Scientist: The nanobody covers a mostly helical surface, edged by strand and loop, on the bacterial toxin RelE. Both chains are numbered sequentially.

The target is: MQIKKLADDYGVIAECSRILPEEYHSALIEAIAELEDNNNYITKDFPKTRLHKVTGIKWNVYRADIDKISGWRLHVKFGQDDQRIHLCQVVEGQNHDEVVKVIKRQKERFKKKDL

The starting binder is: EVQLVESGGGLVKPGGSLRLSCAASGFPIRLYLMAWFRQAPGKEREFVSAIGILGRTEYARSVKGRFTISRDNAKNSLYLQMNSLRAEDTAVYYCAAAESHYIVDDPSEYVYWGQGTLVTVSS

Folding the sequences together gives this model.
């Protein structure tokens, strides 16, 4: 049985407690619950987060919405060997910076960790 | 400033009940793993119960079925309902918070701690 577990090695959830407006905290919990629900990977149905790959960067980075209207979202990656989804960034709604630049500001979070 | 303040401790006879409260300030408990630990004199701090951000709960084997953890996110408060109390439940009870979204029972994983409330179970 494949089980996808969410990993928050970088403290992204705690960062949300500091920067994410309180009105979106329940939406964050719902996004996390959707990302940990293995049935969604079977059906390919992510109605809350609209989980999809970020284009324009060679790393396999995915976007998961916290709130569609405000634009608050998570950047995540799939671990190759650990069956996990890693939270890497929380991104402000209405951030107009190029997505590649935003990801590269914390590039160590997205690269495959050493072997 | 982050604070956790426990209350509701006291003296109770065996078989009695107490409800502990923990008021949190400076952070939203909704986004944290919240737990109760206890420490009896001369013993190490031990895990009692935790509630994760997705609502999953865990209990130490010694308290399962007698204690119930809960939280009220609107009041930013954590609770422990303690029933069928025994002498071995006598301890200082601590409220704690961790940044992990998985339940962990190791006190070293918890980043915020209250000062504790004393529960004494005695005849």
């Amino acid at each position: 049985m494949q089980i996808k577990k969410l990993a928050d090695d970088y403290g992204v959830i705690a960062e949300c407690s500091r920067i994410l407006p309180e009105e979106y905290h329940s939406a964050l919990i719902e996004a996390i619950a959707e990302l940990e629900d293995n049935n969604n990977y079977i059906t390919k149905d992510f109605p809350k987060t609209r989980l999809h790959k970020v284009t324009g960067i060679k790393w396999n980075v995915y976007r998961a919405d916290i709130d569609k209207i405000s634009g608050w979202r998570l950047h995540v990656k799939f671990g190759q060997d650990d069956q996990r989804i890693h939270l890497c960034q929380v991104v402000e709604g209405q951030n107009h910076d190029e997505v590649v630049k935003v990801i590269k500001r914390q590039k160590e979070r997205f690269k495959k960790k050493d072997l | 400033e982050v604070q956790l303040v426990e209350s509701g401790g006291g003296l109770v006879k065996p078989g009695g009940s107490l409800r502990l409260s923990c008021a949190a300030s400076g952070f939203p408990i909704r986004l944290y793993l919240m737990a109760w630990f206890r420490q009896a004199p001369g013993k190490e701090r031990e895990f009692v119960s935790a509630i994760g951000i997705l609502g999953r709960t865990e209990y130490a084997r010694s308290v399962k079925g007698r204690f119930t953890i809960s939280r009220d996110n609107a009041k930013n408060s954590l609770y422990l309902q303690m029933n069928s109390l025994r002498a071995e439940d006598t301890a200082v009870y601590y409220c704690a918070a961790a940044e992990s979204h998985y339940i962990v029972d190791d006190p070293s994983e918890y980043v915020y701690w209250g000062q504790g409330t004393l529960v004494t179970v005695s005849s």

Colleague: All structures and outcomes here are computed predictions, and real binding may differ.

Scientist: Is binding worse or better with R30N and H101W?

Colleague: Predicted worse. The binder's Arg30, in CDR1, touches target His25 and hydrogen-bonds to Ser26. Its His101, in CDR3, rests against target Leu6 and Ile13, hydrogen-bonding to Glu36 and the Leu6 backbone. The variant has no reliable placement, and neither edit can be singled out.

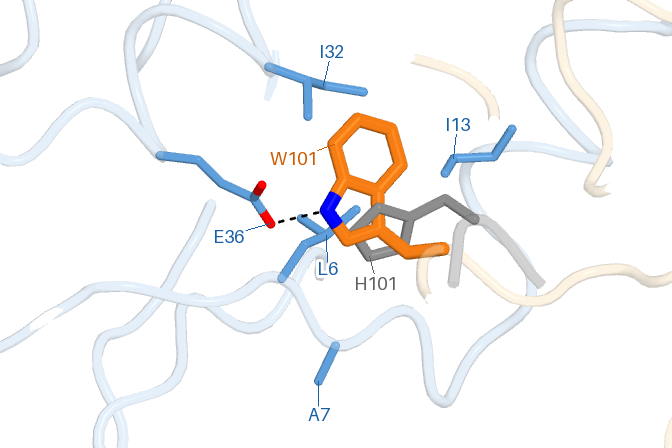
H101W, old side chain gray and new orange, with target Leu6, Ile13 and Glu36 in blue. Dashes in these pictures mark polar contacts in a single prediction; the text goes by what most predictions agree on, which may be fewer bonds.

Scientist: Is H101V alone stronger or weaker than the incumbent, our best design so far?

Colleague: Weaker, as modelled. Its pose is uncertain, but valine's side chain cannot hydrogen-bond as histidine's does, which may explain the loss.

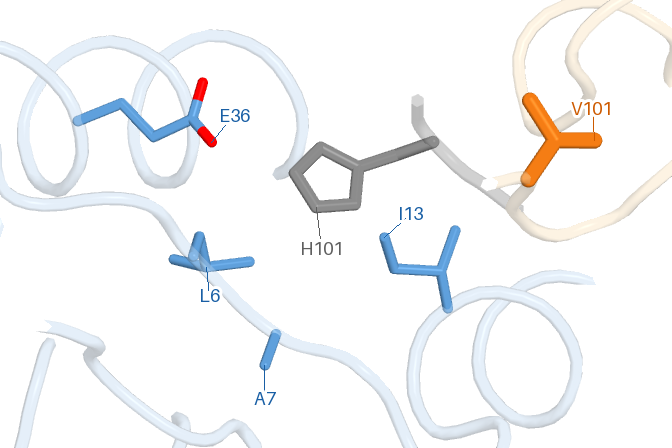
H101V laid onto the earlier pose, near target Leu6, Ile13 and Glu36.

Scientist: Are P28R and R30I likely to harm binding?

Colleague: No, they likely help, and both carry forward. Binder position 28 trades target Ser17 and His25 for Glu22. Ile30 loses arginine's hydrogen bond but lies against target His25, Ser26 and Ile29, plausibly adding hydrophobic contact. Binder Arg56 also gains a salt bridge to target Glu36. Neither edit earns sole credit.

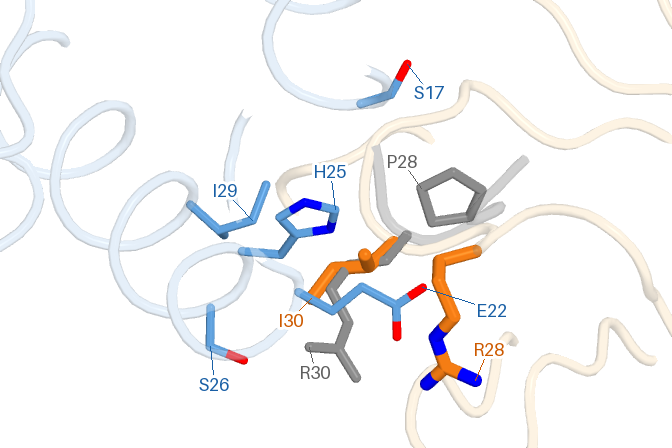
P28R and R30I beside target Glu22, His25, Ser26 and Ile29.

Scientist: Which way do D105T and E109K shift affinity?

Colleague: Upward, in the prediction, so both join the incumbent. Neither CDR3 position touches the target steadily before or after. The binder becomes more positive, but contacts don't explain the gain.

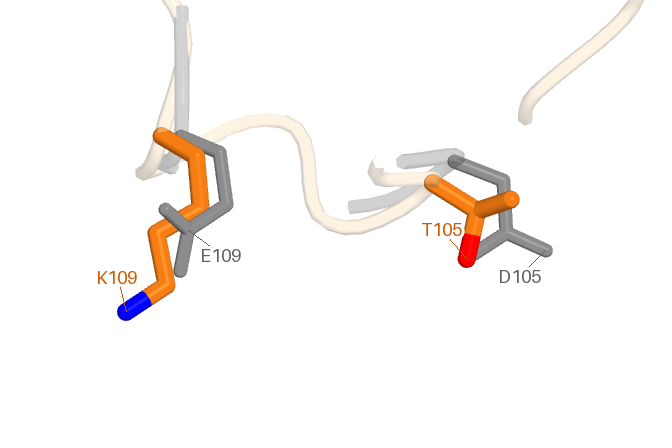
D105T and E109K, with no target residue close enough to draw.

Scientist: Do L31D and H101V loosen the binder's hold?

Colleague: Yes, the predicted hold is far weaker, with no dependable pose. Binder Leu31, in CDR1, nestles among target Cys16, Ser17, His25, Leu28 and Ile29. Burying aspartate's charge there is probably costly, though this step also removes histidine's bond to target Glu36.

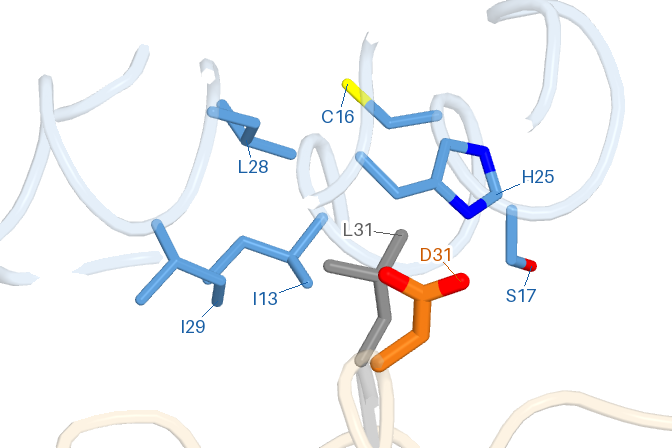
L31D laid onto the earlier pose, among target Cys16, Leu28 and Ile29.

Scientist: How does L31D with L54I affect recognition?

Colleague: Modelled recognition suffers badly, again without a settled pose. Binder Leu54, in CDR2, covers target Ile32 and Ala33, where isoleucine's different branching might fit poorly. Aspartate is the shared suspect in both large losses, but neither step isolates it.

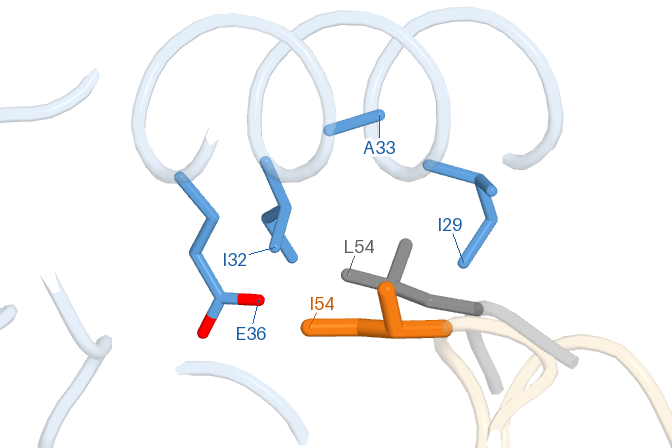
L54I laid onto the earlier pose, near target Ile32 and Ala33.

Scientist: Is binding worse or better with H101Y?

Colleague: Predicted better, and it enters the incumbent. Tyrosine keeps histidine's contacts with target Leu6 and Ile13 and the Glu36 hydrogen bond, while adding Asp8. Neighbouring binder Tyr102 gains contact with target Asp8 and a hydrogen bond to Asp9. A larger ring with a hydroxyl seems to suit this partly greasy, partly acidic patch.

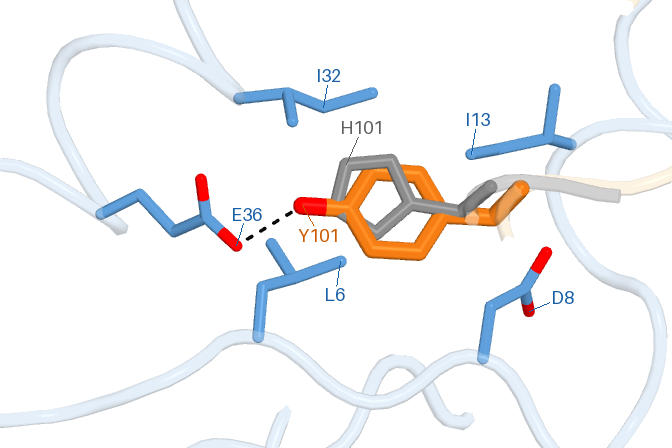
H101Y with target Leu6, Asp8, Ile13 and Glu36.

Scientist: Is the I30E, Y101L variant stronger or weaker than that?

Colleague: Weaker, by prediction. Binder Leu101 retains target Leu6 and Ile13 but loses Asp8 and the Glu36 bond. Binder Glu30 hydrogen-bonds to target His25 and keeps Ile29, but leaves Ser26. Gains elsewhere, including a salt bridge from binder Arg28 to target Glu22, apparently don't compensate.

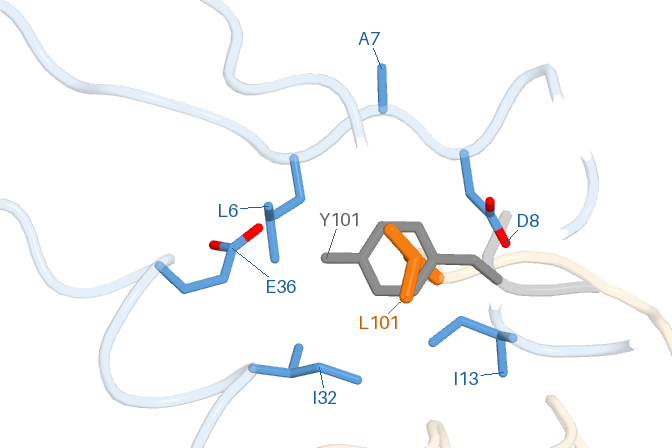
Y101L beside target Leu6, Asp8, Ile13 and Glu36.

Scientist: Are E99I and Y101R likely to be harmful?

Colleague: Yes, likely very harmful. In CDR3, Ile99 adds target Ile13 to glutamate's Ala14 contact. Binder Arg101 keeps target Leu6 and forms a salt bridge with Glu36, but abandons Asp8 and Ile13, while binder Arg56 loses its own bridge. The arginines may compete for one carboxylate, though either edit could be responsible.

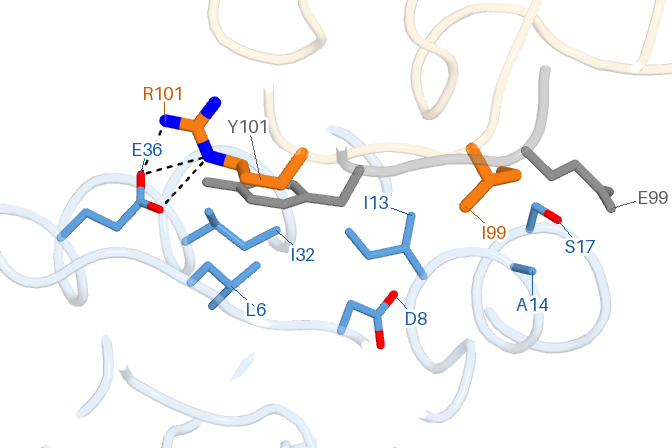
E99I and Y101R with target Leu6, Ile13, Ala14 and Glu36.

Scientist: Which way does affinity move with R28K and I30S?

Colleague: It likely drops. Binder Lys28 still meets target Glu22, whereas Ser30 exchanges isoleucine's packing for a hydrogen bond to target His25. Lost nonpolar contact is a plausible cause.

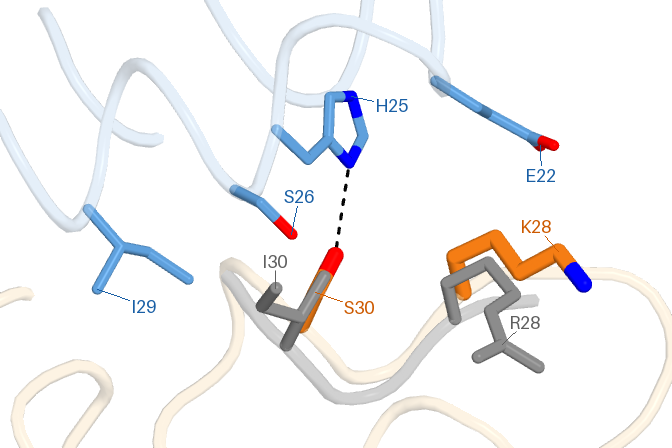
R28K and I30S near target Glu22, His25, Ser26 and Ile29.

Scientist: Does V111I weaken the hold?

Colleague: No, the computed hold is about the same, so the incumbent stays. Neither side chain at this CDR3 position steadily reaches the target. A salt bridge appears between binder Glu99 and target Arg18, without evident benefit.

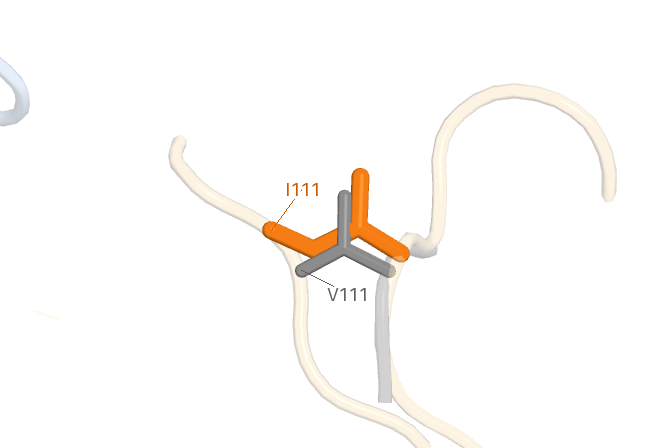
V111I, with no target residue near enough to show.

Scientist: What does Y102R do to recognition?

Colleague: Predicted recognition is essentially unchanged, and tyrosine stays. Binder Tyr102 lies against target Ala7 and Asp8, hydrogen-bonding to Asp9 and the Asp8 backbone. Arginine gives these up and approaches the like charge of target Arg84, while binder Arg56 loses its bridge. The contacts don't explain this tolerance.

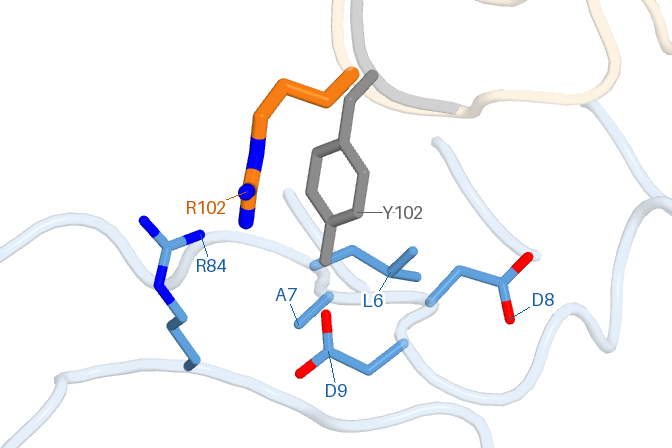
Y102R with target Ala7, Asp8, Asp9 and Arg84.

Scientist: Is binding worse or better with L31M and Y102D?

Colleague: Worse, as computed. Binder Met31 keeps leucine's partners except target Ile29. Binder Asp102 swaps tyrosine's contacts for a salt bridge to target Arg84, and Tyr101 next door loses target Asp8. Since position 102 tolerates arginine, methionine's fit is suspect, but aspartate may matter too.

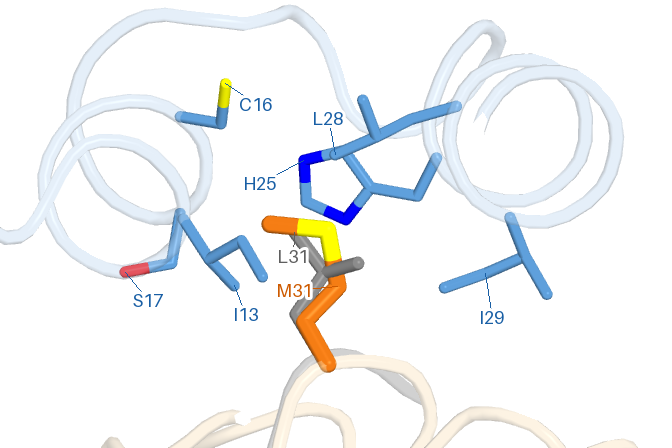
L31M among target Cys16, Ser17, His25, Leu28 and Ile29.

Scientist: Does Y101V make a stronger or weaker binder?

Colleague: A weaker one, in the prediction. Valine still touches target Leu6, Asp8 and Ile13 but lacks the Glu36 hydrogen bond, and binder Tyr102 loses its packing against target Asp8. Packing alone seems insufficient at position 101.

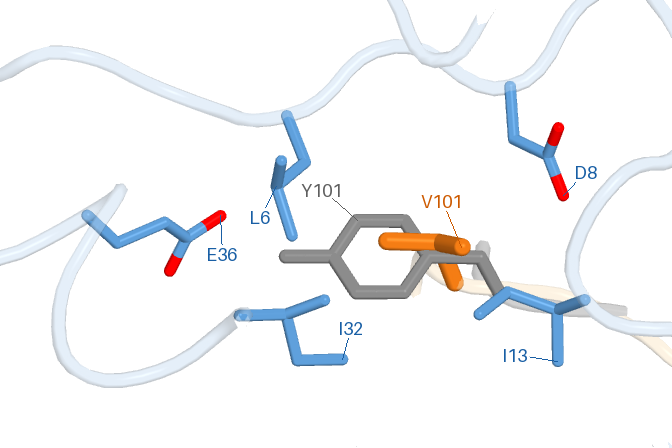
Y101V beside target Leu6, Asp8, Ile13 and Glu36.

Scientist: Are I30Y and L54F likely to hurt?

Colleague: Yes, the expected loss is large, and no trustworthy pose emerges. Binder Ile30 fits against target His25, Ser26 and Ile29, and binder Leu54 against Ile32, Ala33 and Glu36. Aromatic rings may be too bulky at either spot along this helix.

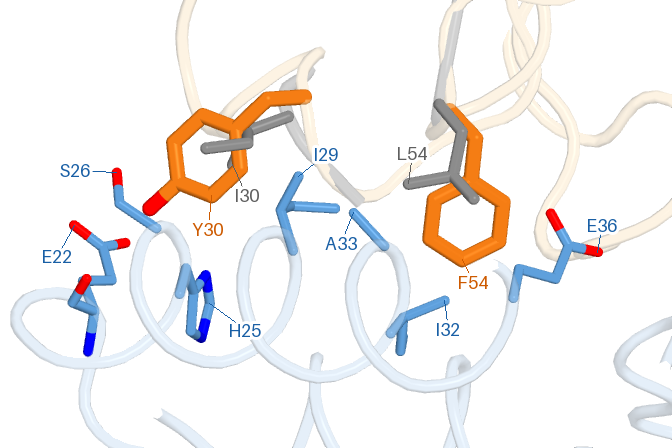
I30Y and L54F laid onto the earlier pose, near target His25, Ile29, Ile32 and Ala33.

Scientist: Where does L54H send affinity?

Colleague: Likely downward. Histidine loses leucine's contacts with target Ile32 and Ala33 and only grazes Glu36, suggesting a polar ring suits this patch poorly. Binder Glu99 gains a bridge to target Arg18, apparently too little to compensate.

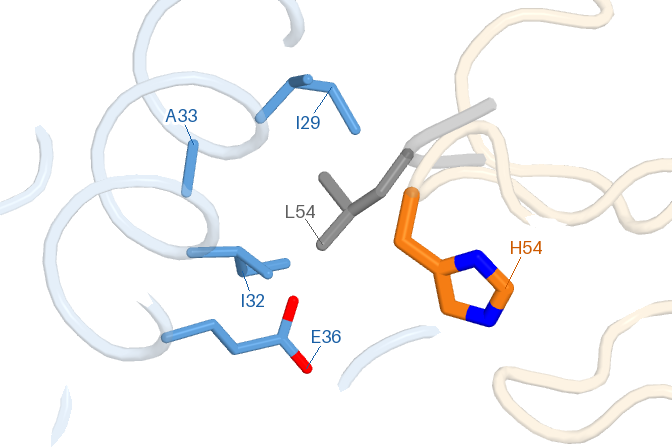
L54H with target Ile32, Ala33 and Glu36.

Scientist: Do Y101L and V111I reduce the hold?

Colleague: Yes, the modelled hold weakens. Binder Leu101 keeps target Leu6 and Asp8 but loses Ile13 and the Glu36 bond, which binder Tyr102 picks up. Binder Ile111 still makes no steady contact and is about neutral alone, so Y101L is the probable cause.

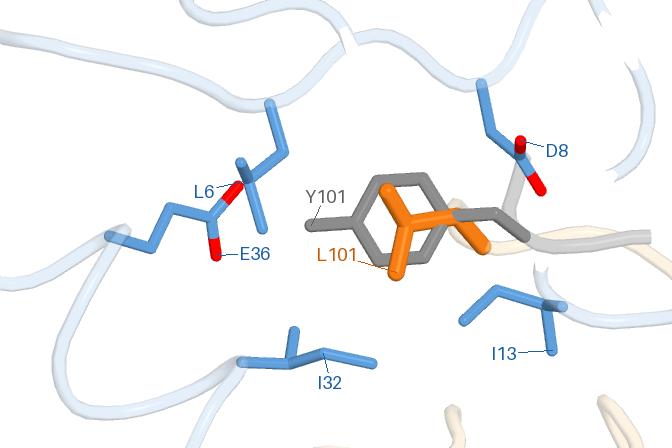
Y101L near target Leu6, Asp8, Ile13 and Glu36.

Scientist: Which design comes out best?

Colleague: The one carrying P28R, R30I, H101Y, D105T and E109K, predicted to bind far better than the start, with a confidently modelled interface.

Its sequence is: EVQLVESGGGLVKPGGSLRLSCAASGFRIILYLMAWFRQAPGKEREFVSAIGILGRTEYARSVKGRFTISRDNAKNSLYLQMNSLRAEDTAVYYCAAAESYYIVTDPSKYVYWGQGTLVTVSS

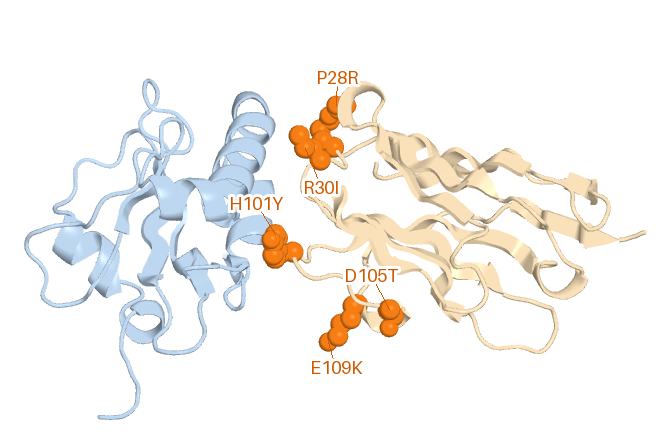
The final complex, target pale blue and binder pale orange, with side chains that differ from the start as orange spheres.

Scientist: What does this target want from a binder?

Colleague: The predictions favor aliphatic side chains against its helices: binder Ile30, Leu31, Ile53 and Leu54, covering the surface around target Ile13, Ile29 and Ile32. At binder position 101 they favor tyrosine, which combines packing against target Leu6, Asp8 and Ile13 with a hydrogen bond to Glu36. Around that core, binder Arg28 and Arg56 meet target Glu22 and Glu36. The binder's Thr105 and Lys109 help as a pair without steady contact, while position 102 tolerates arginine and 111 isoleucine.

They disfavor valine or leucine at 101 and histidine at 54. On the less certain evidence of paired edits, they also discourage aspartate at 31, arginine at 101, serine or glutamate at 30, and bulky rings at 30 and 54.